# Nanobody edits against Clostridia Protein veg

An arginine on a β-strand marks this site on Protein veg from Clostridia, offering a binder both a positive charge and a long side chain to lie against. Structures and outcomes here are computed, with changes in binding inferred from each modelled interface rather than measured.

Target: MIKPTKNIADIKQMVKACSYKHVAVRVNLGRNKILSYSGVLSGIYPALFTVKPDDTDFLGKTAYSYSDVLCGSVKIKQIQ

Starting nanobody: EVQLVESGGGLVQAGGSLRLSCVASGISLSNNIMAWYRQPPGNERDWVATITNTKAIYADSVKGRFTVSRDNAKNTLYLQMNSLEPEDTATYYCWDFFDDIWGQGTLVTVSS

A model of the two together, with the target as the first chain:
Amino acid sequence: MIKPTKNIADIKQMVKACSYKHVAVRVNLGRNKILSYSGVLSGIYPALFTVKPDDTDFLGKTAYSYSDVLCGSVKIKQIQ
Amino acid sequence: EVQLVESGGGLVQAGGSLRLSCVASGISLSNNIMAWYRQPPGNERDWVATITNTKAIYADSVKGRFTVSRDNAKNTLYLQMNSLEPEDTATYYCWDFFDDIWGQGTLVTVSS
Repeated sequence: MIKPTKNIADIKQMVKACSYKHVAVRVNLGRNKILSYSGVLSGIYPALFTVKPDDTDFLGKTAYSYSDVLCGSVKIKQIQ
Repeated sequence: EVQLVESGGGLVQAGGSLRLSCVASGISLSNNIMAWYRQPPGNERDWVATITNTKAIYADSVKGRFTVSRDNAKNTLYLQMNSLEPEDTATYYCWDFFDDIWGQGTLVTVSS
């Protein structure tokens, strides 16, 4: 049975498991605006993590807090 | 509501070609991450390809033979399948990566 992710520690563990892997990111920018992109999870820090976008011309935000993931504003999944 | 509808499947001889379509409604494909999967008879679904905002990534078994593309004006995802082999026989599904939405599938049968 898969438990839903419920706290910051679980989110950090999930993000660490994707470290330096190719990931997809979906960002809810508010007002029904969704942005999705792919990249490499490039950095893991105590308060945030970073993604290096595949598109070098990508202009959006590429650093996210673990709270952003917990509240659902950001989703991150490994690409096969 | 997001809906994905695949079409273009059929019977084709080995070495032949087919182009599958997946028409999306309720989402815009231009800023979405989509995938093709296939399910051979009696087996689990296998990943075929993923298309991101900048590139397409393929399973080794189809690399060089299959091409994913999209037509943003028609909100349609395509899978061009060339040099088909009997092992490509499967029901092909398109998939919305983040929303976990599947189409109904379209059957491709490759005869020897």

Numbering runs sequentially along each chain, without an antibody scheme. The nanobody's CDR3 meets that arginine, R26, and its CDR2 reaches the target's S38, D54 and D55. Edits always refer to the binder, and each variant is built on and compared with the working design, the best so far.

## N31→Q and T52→L

N31 in CDR1 grazes the target's S36, and T52 in CDR2 hydrogen-bonds to its S38. The predicted effect on affinity is detrimental. No reliable pose emerges. Leucine lacks threonine's hydroxyl, but either edit could be responsible.

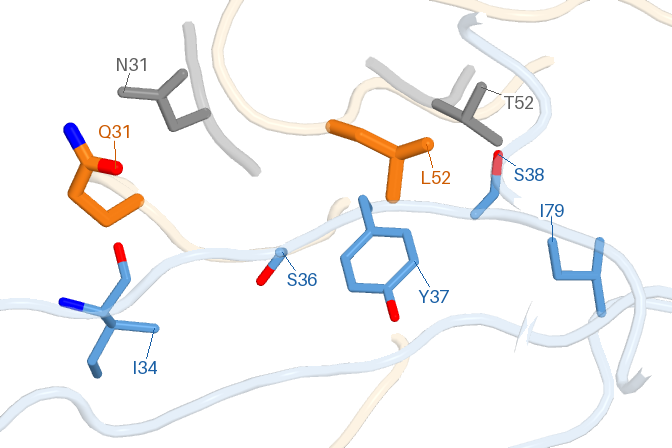
T52→L and N31→Q near target S36, Y37 and S38, with old side chains gray, new ones orange and target residues blue. Each close-up shows one of several predicted models, with close polar atoms joined by dashes; the text follows the consensus of the predictions, so the two can differ.

## N53→E and F97→M

N53 in CDR2 touches target Y37 and hydrogen-bonds to S38. F97 in CDR3 rests on target A24, K77 and I79, with a backbone bond to K77. Following these edits, modelled binding is about unchanged. Methionine, also hydrophobic, keeps F97's contacts. E53 only brushes target S36, and both positions 52 and 53 lose their bonds to S38, which therefore seem dispensable. Neither edit is kept.

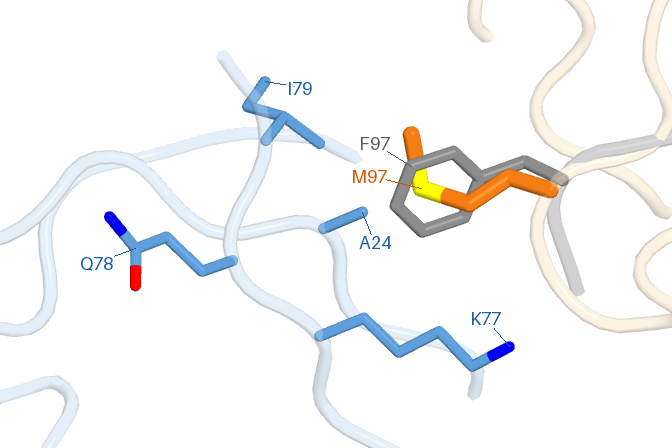
F97→M beside target A24, K77 and I79.

## T54→K and I57→L

In CDR2, T54 lies against target D55, while I57 skims target H22, I79 and Q80. The prediction for this pair is favorable, and both edits enter the working design. K54 reaches the target's D54 as well as D55, plausibly because a long, positive side chain suits this acidic loop. L57 lightly touches H22 and I79. Their contributions are not separated.

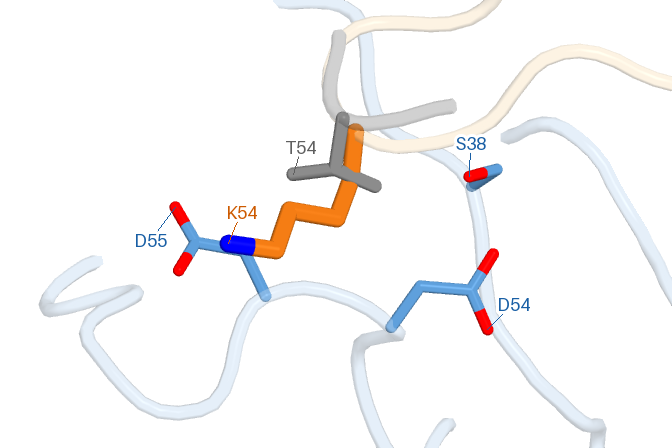
T54→K beside target S38, D54 and D55.

## K54→N

The binder's K54 sits against both target aspartates. In the model, the asparagine mutant looks like a large step backward. Its placement becomes uncertain, suggesting that lysine's reach, charge or both matter here.

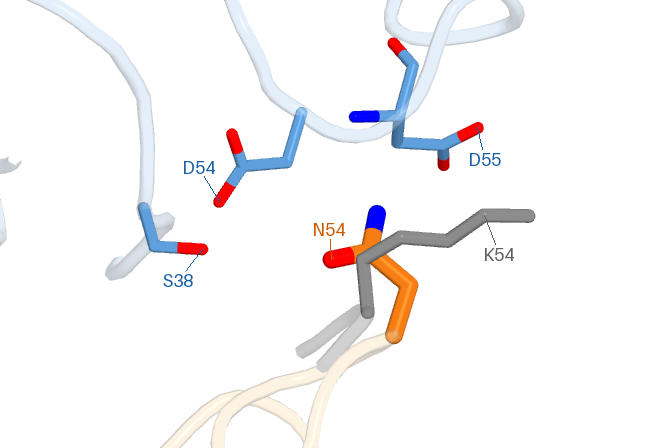
K54→N laid onto the earlier pose, near target D54 and D55.

## N31→Q, I33→Y and F98→Y

N31's backbone bonds to target S36, which I33 in CDR1 also touches. F98 in CDR3 covers target A24, V25, R26, K75 and K77. These edits are predicted to weaken binding greatly. The model finds no convincing complex. The bulkier tyrosines may crowd the strands, though no edit is isolated.

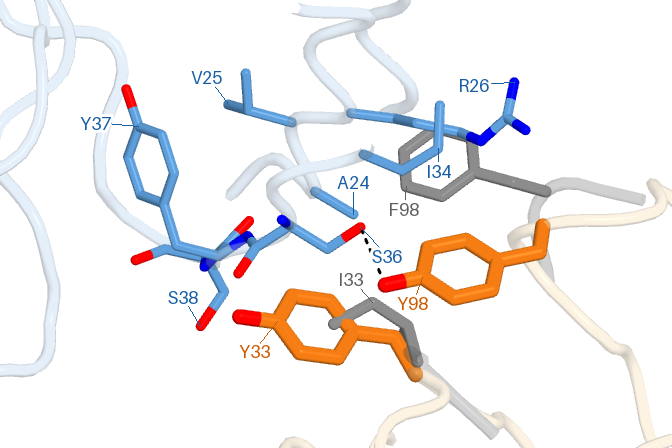
F98→Y and I33→Y near target A24, R26 and S36.

## L57→E

L57 makes only glancing contact with target H22 and I79. The expected effect on affinity is strongly detrimental. No dependable pose remains, perhaps because a carboxylate is poorly accommodated beside the nonpolar I79.

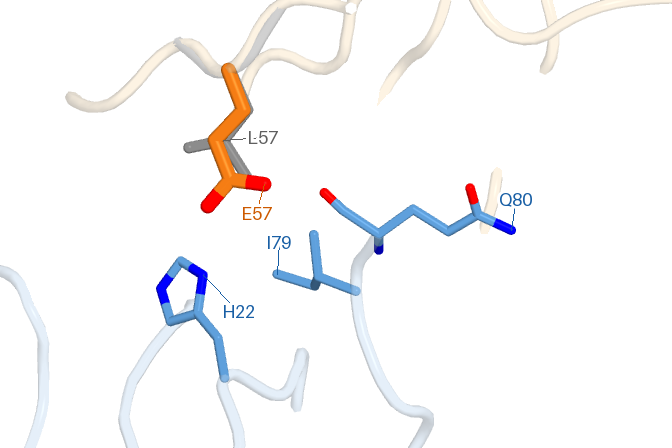
L57→E laid onto the earlier pose, near target H22, I79 and Q80.

## F98→L

F98 spans the target patch from A24–R26 across to K75 and K77. With leucine, the complex shows impaired predicted binding. The nanobody shifts, leaving L98 against target R26 and I34, with a backbone bond to R26. Binder T50, W95 and F97 gain packing, but F97's backbone bond to K77 and binder D99's salt bridge to R26 disappear. Hydrophobicity alone apparently cannot replace the ring.

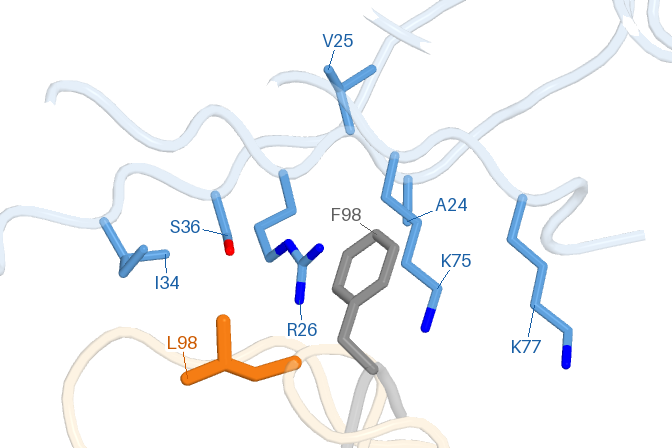
F98→L near target R26, I34, K75 and K77.

## S28→T, A56→L and F98→D

S28 in CDR1 and A56 in CDR2 have no lasting target contact, while F98 still covers its patch. The computed result is favorable, and all three edits are carried forward.

The pose shifts. D98 hydrogen-bonds to target S36 and, through its backbone, to R26. Binder F97 now occupies F98's former patch, I33 gains target S38 and I79, and framework-adjacent T50 bonds to I79's backbone. These gains seem to outweigh the loss of the N31 and F97 backbone bonds and D99's salt bridge. T28 and L56 remain out of contact, so D98 is the likeliest contributor, though it is not tested alone.

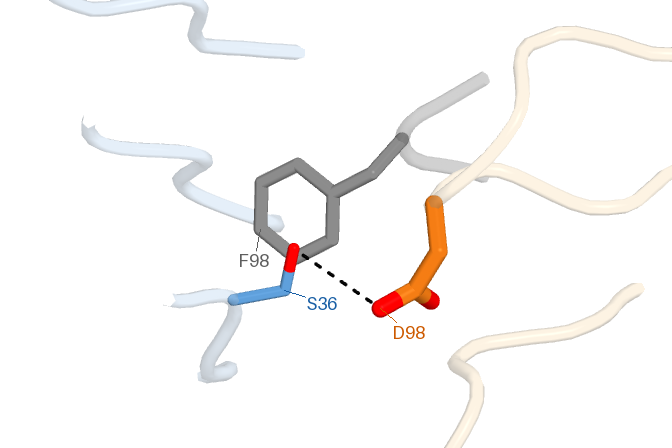
F98→D beside target S36, with the old binder laid onto the new pose.

## T50→I, K55→N and F97→Q

T50 bonds to target I79, K55 in CDR2 touches target H22 and D54, and F97 fills the patch around target A24. This mutant looks like a major setback for predicted binding. It cannot be placed with confidence. A hydroxyl, a charge and a ring go together, and any could matter.

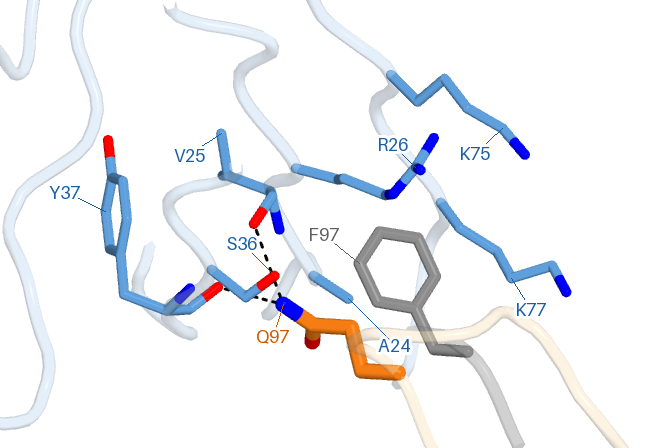
F97→Q near target A24, R26, K75 and K77.

## K55→N and D98→Y

K55 leans on target H22 and D54, and D98 bonds to target R26 and S36. The pair is predicted to weaken binding sharply. N55 just grazes the acidic loop. Y98 keeps the backbone bond and lies against R26 and I34, but loses S36. Binder D100 gains a salt bridge to target K77, while I33 loses S38 and I79, and T50 its bond to I79. Those losses may explain the decline.

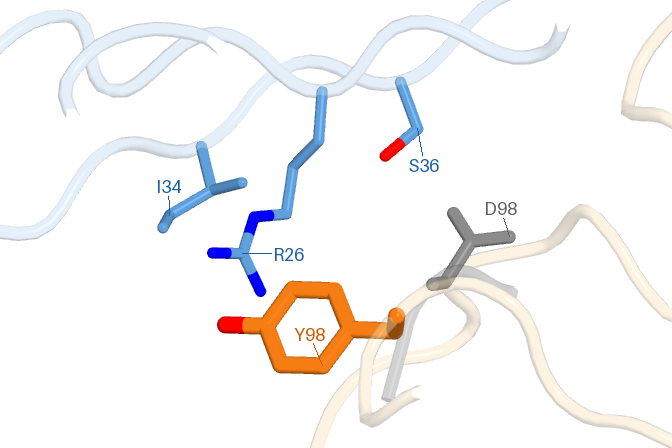
D98→Y beside target R26, I34 and S36.

## K55→N and D100→R

K55 contacts target H22 and D54, while D100 in CDR3 forms a salt bridge with target K75. The computed effect on affinity is severely detrimental. The nanobody moves: N55 bonds to target S38, R100 finds no steady partner, and I33 trades Y37, S38 and I79 for S36. Both edits plausibly spoil charge matching, with an arginine ill suited to a neighboring lysine.

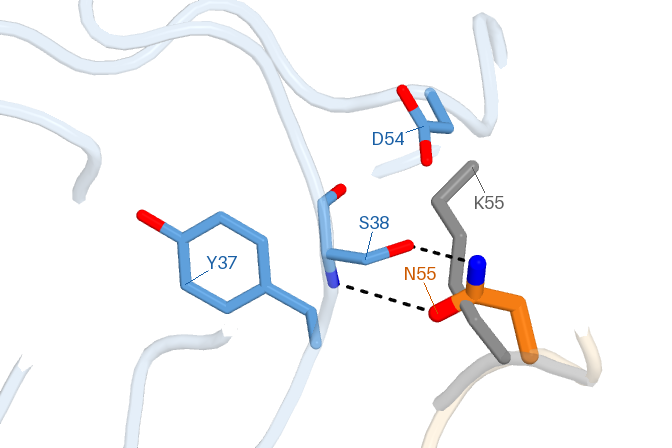
K55→N near target Y37, S38 and D54, with the old binder laid onto the new pose.

## I33→F, T50→M and F97→Q

I33 nestles against target A24, Y37, S38 and I79. T50 holds I79's backbone, and F97 covers its patch. After these edits, modelled binding is greatly impaired. No clear docking arrangement appears, possibly because three central contacts change at once.

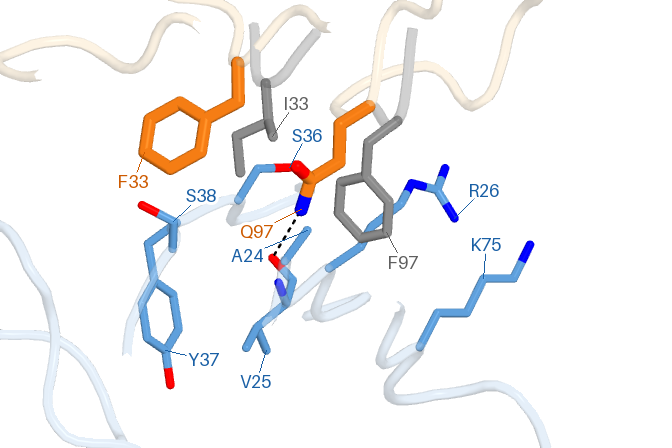
F97→Q and I33→F near target A24, R26, Y37 and S38.

## L57→H

L57 now rests on target H22. Histidine is predicted to be unfavorable. It touches both H22 and I79, but binder I33 slips from S38 and I79 toward S36, and T50's hydrogen bond goes. As with glutamate, a more polar side chain seems to suit this spot less well than leucine.

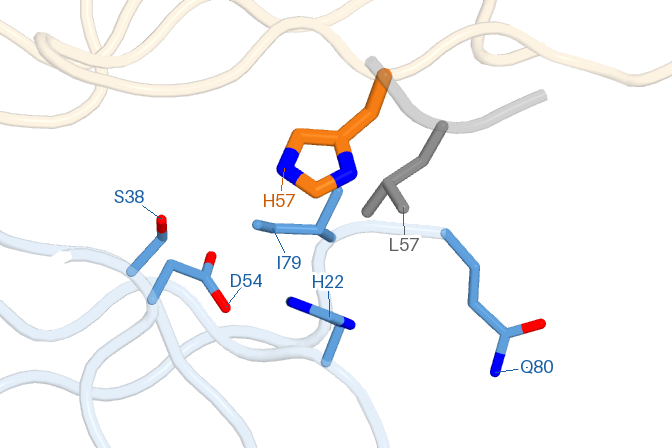
L57→H near target H22, I79 and Q80.

## I33→M, F97→E and D100→V

I33 and F97 pack against the target strands around A24, and D100 pairs with target K75. In the model, this mutant looks like a big step backward. It docks differently, with M33 along target S36–S38 and V100 out of contact. E97 makes a salt bridge to R26 and a hydrogen bond to S36, which apparently cannot make up for the lost contacts.

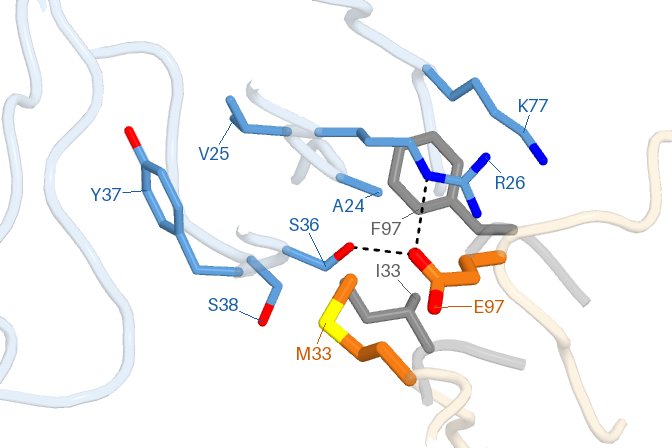
F97→E and I33→M near target R26, S36, Y37 and S38.

## N32→R

N32 in CDR1 has no persistent target contact. Arginine is predicted to strengthen binding and joins the working design. R32 makes no steady contact either, and binder D100 loses its salt bridge to K75. The contacts do not explain the gain.

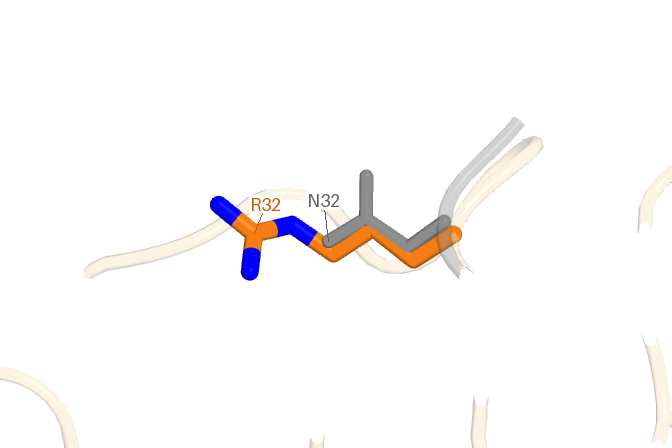
N32→R, with no target residue close enough to draw.

## L29→V

L29 in CDR1 also stays clear of the target. Essentially no effect on affinity is expected. V29 likewise makes no lasting contact, and the edit is not kept.

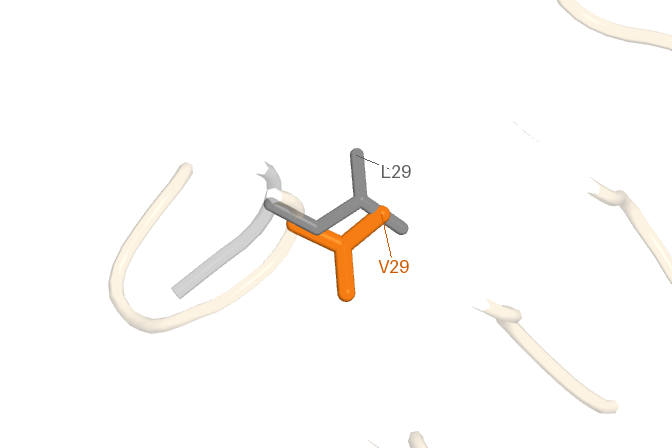
L29→V, with no target residue near enough to show.

## The resulting design and what the target wants

The best design carries S28→T, N32→R, T54→K, A56→L, I57→L and F98→D. Its interface is confidently modelled, and its predicted binding is far better than the start's.

Final nanobody: EVQLVESGGGLVQAGGSLRLSCVASGITLSNRIMAWYRQPPGNERDWVATITNKKLLYADSVKGRFTVSRDNAKNTLYLQMNSLEPEDTATYYCWDFDDDIWGQGTLVTVSS

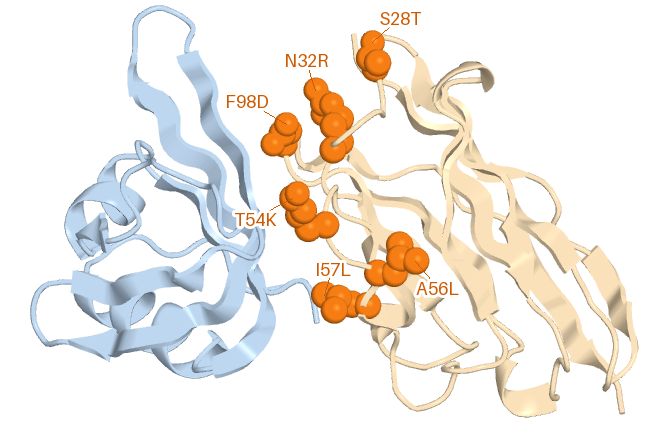
The final complex, with the target pale blue, the binder pale orange and changed side chains as orange spheres.

The predictions favor hydrophobic packing across the target's strands. Binder F97 covers A24–R26, K75 and K77, while I33 meets A24, Y37, S38 and I79. Target I79 also gathers binder W47, T50, L57 and W95, with T50 hydrogen-bonding to its backbone.

Around that core, the predictions favor a small hydrogen-bond acceptor, D98, beside target S36, and binder lysines at 54 and 55 facing the acidic loop, where K54 forms a salt bridge to target D55. R32 is favored too, for reasons that remain unclear.

Single edits argue against asparagine at 54, glutamate or histidine at 57, and leucine at 98. Combined edits also caution against asparagine at 55, polar residues at 97, and replacing I33 or T50.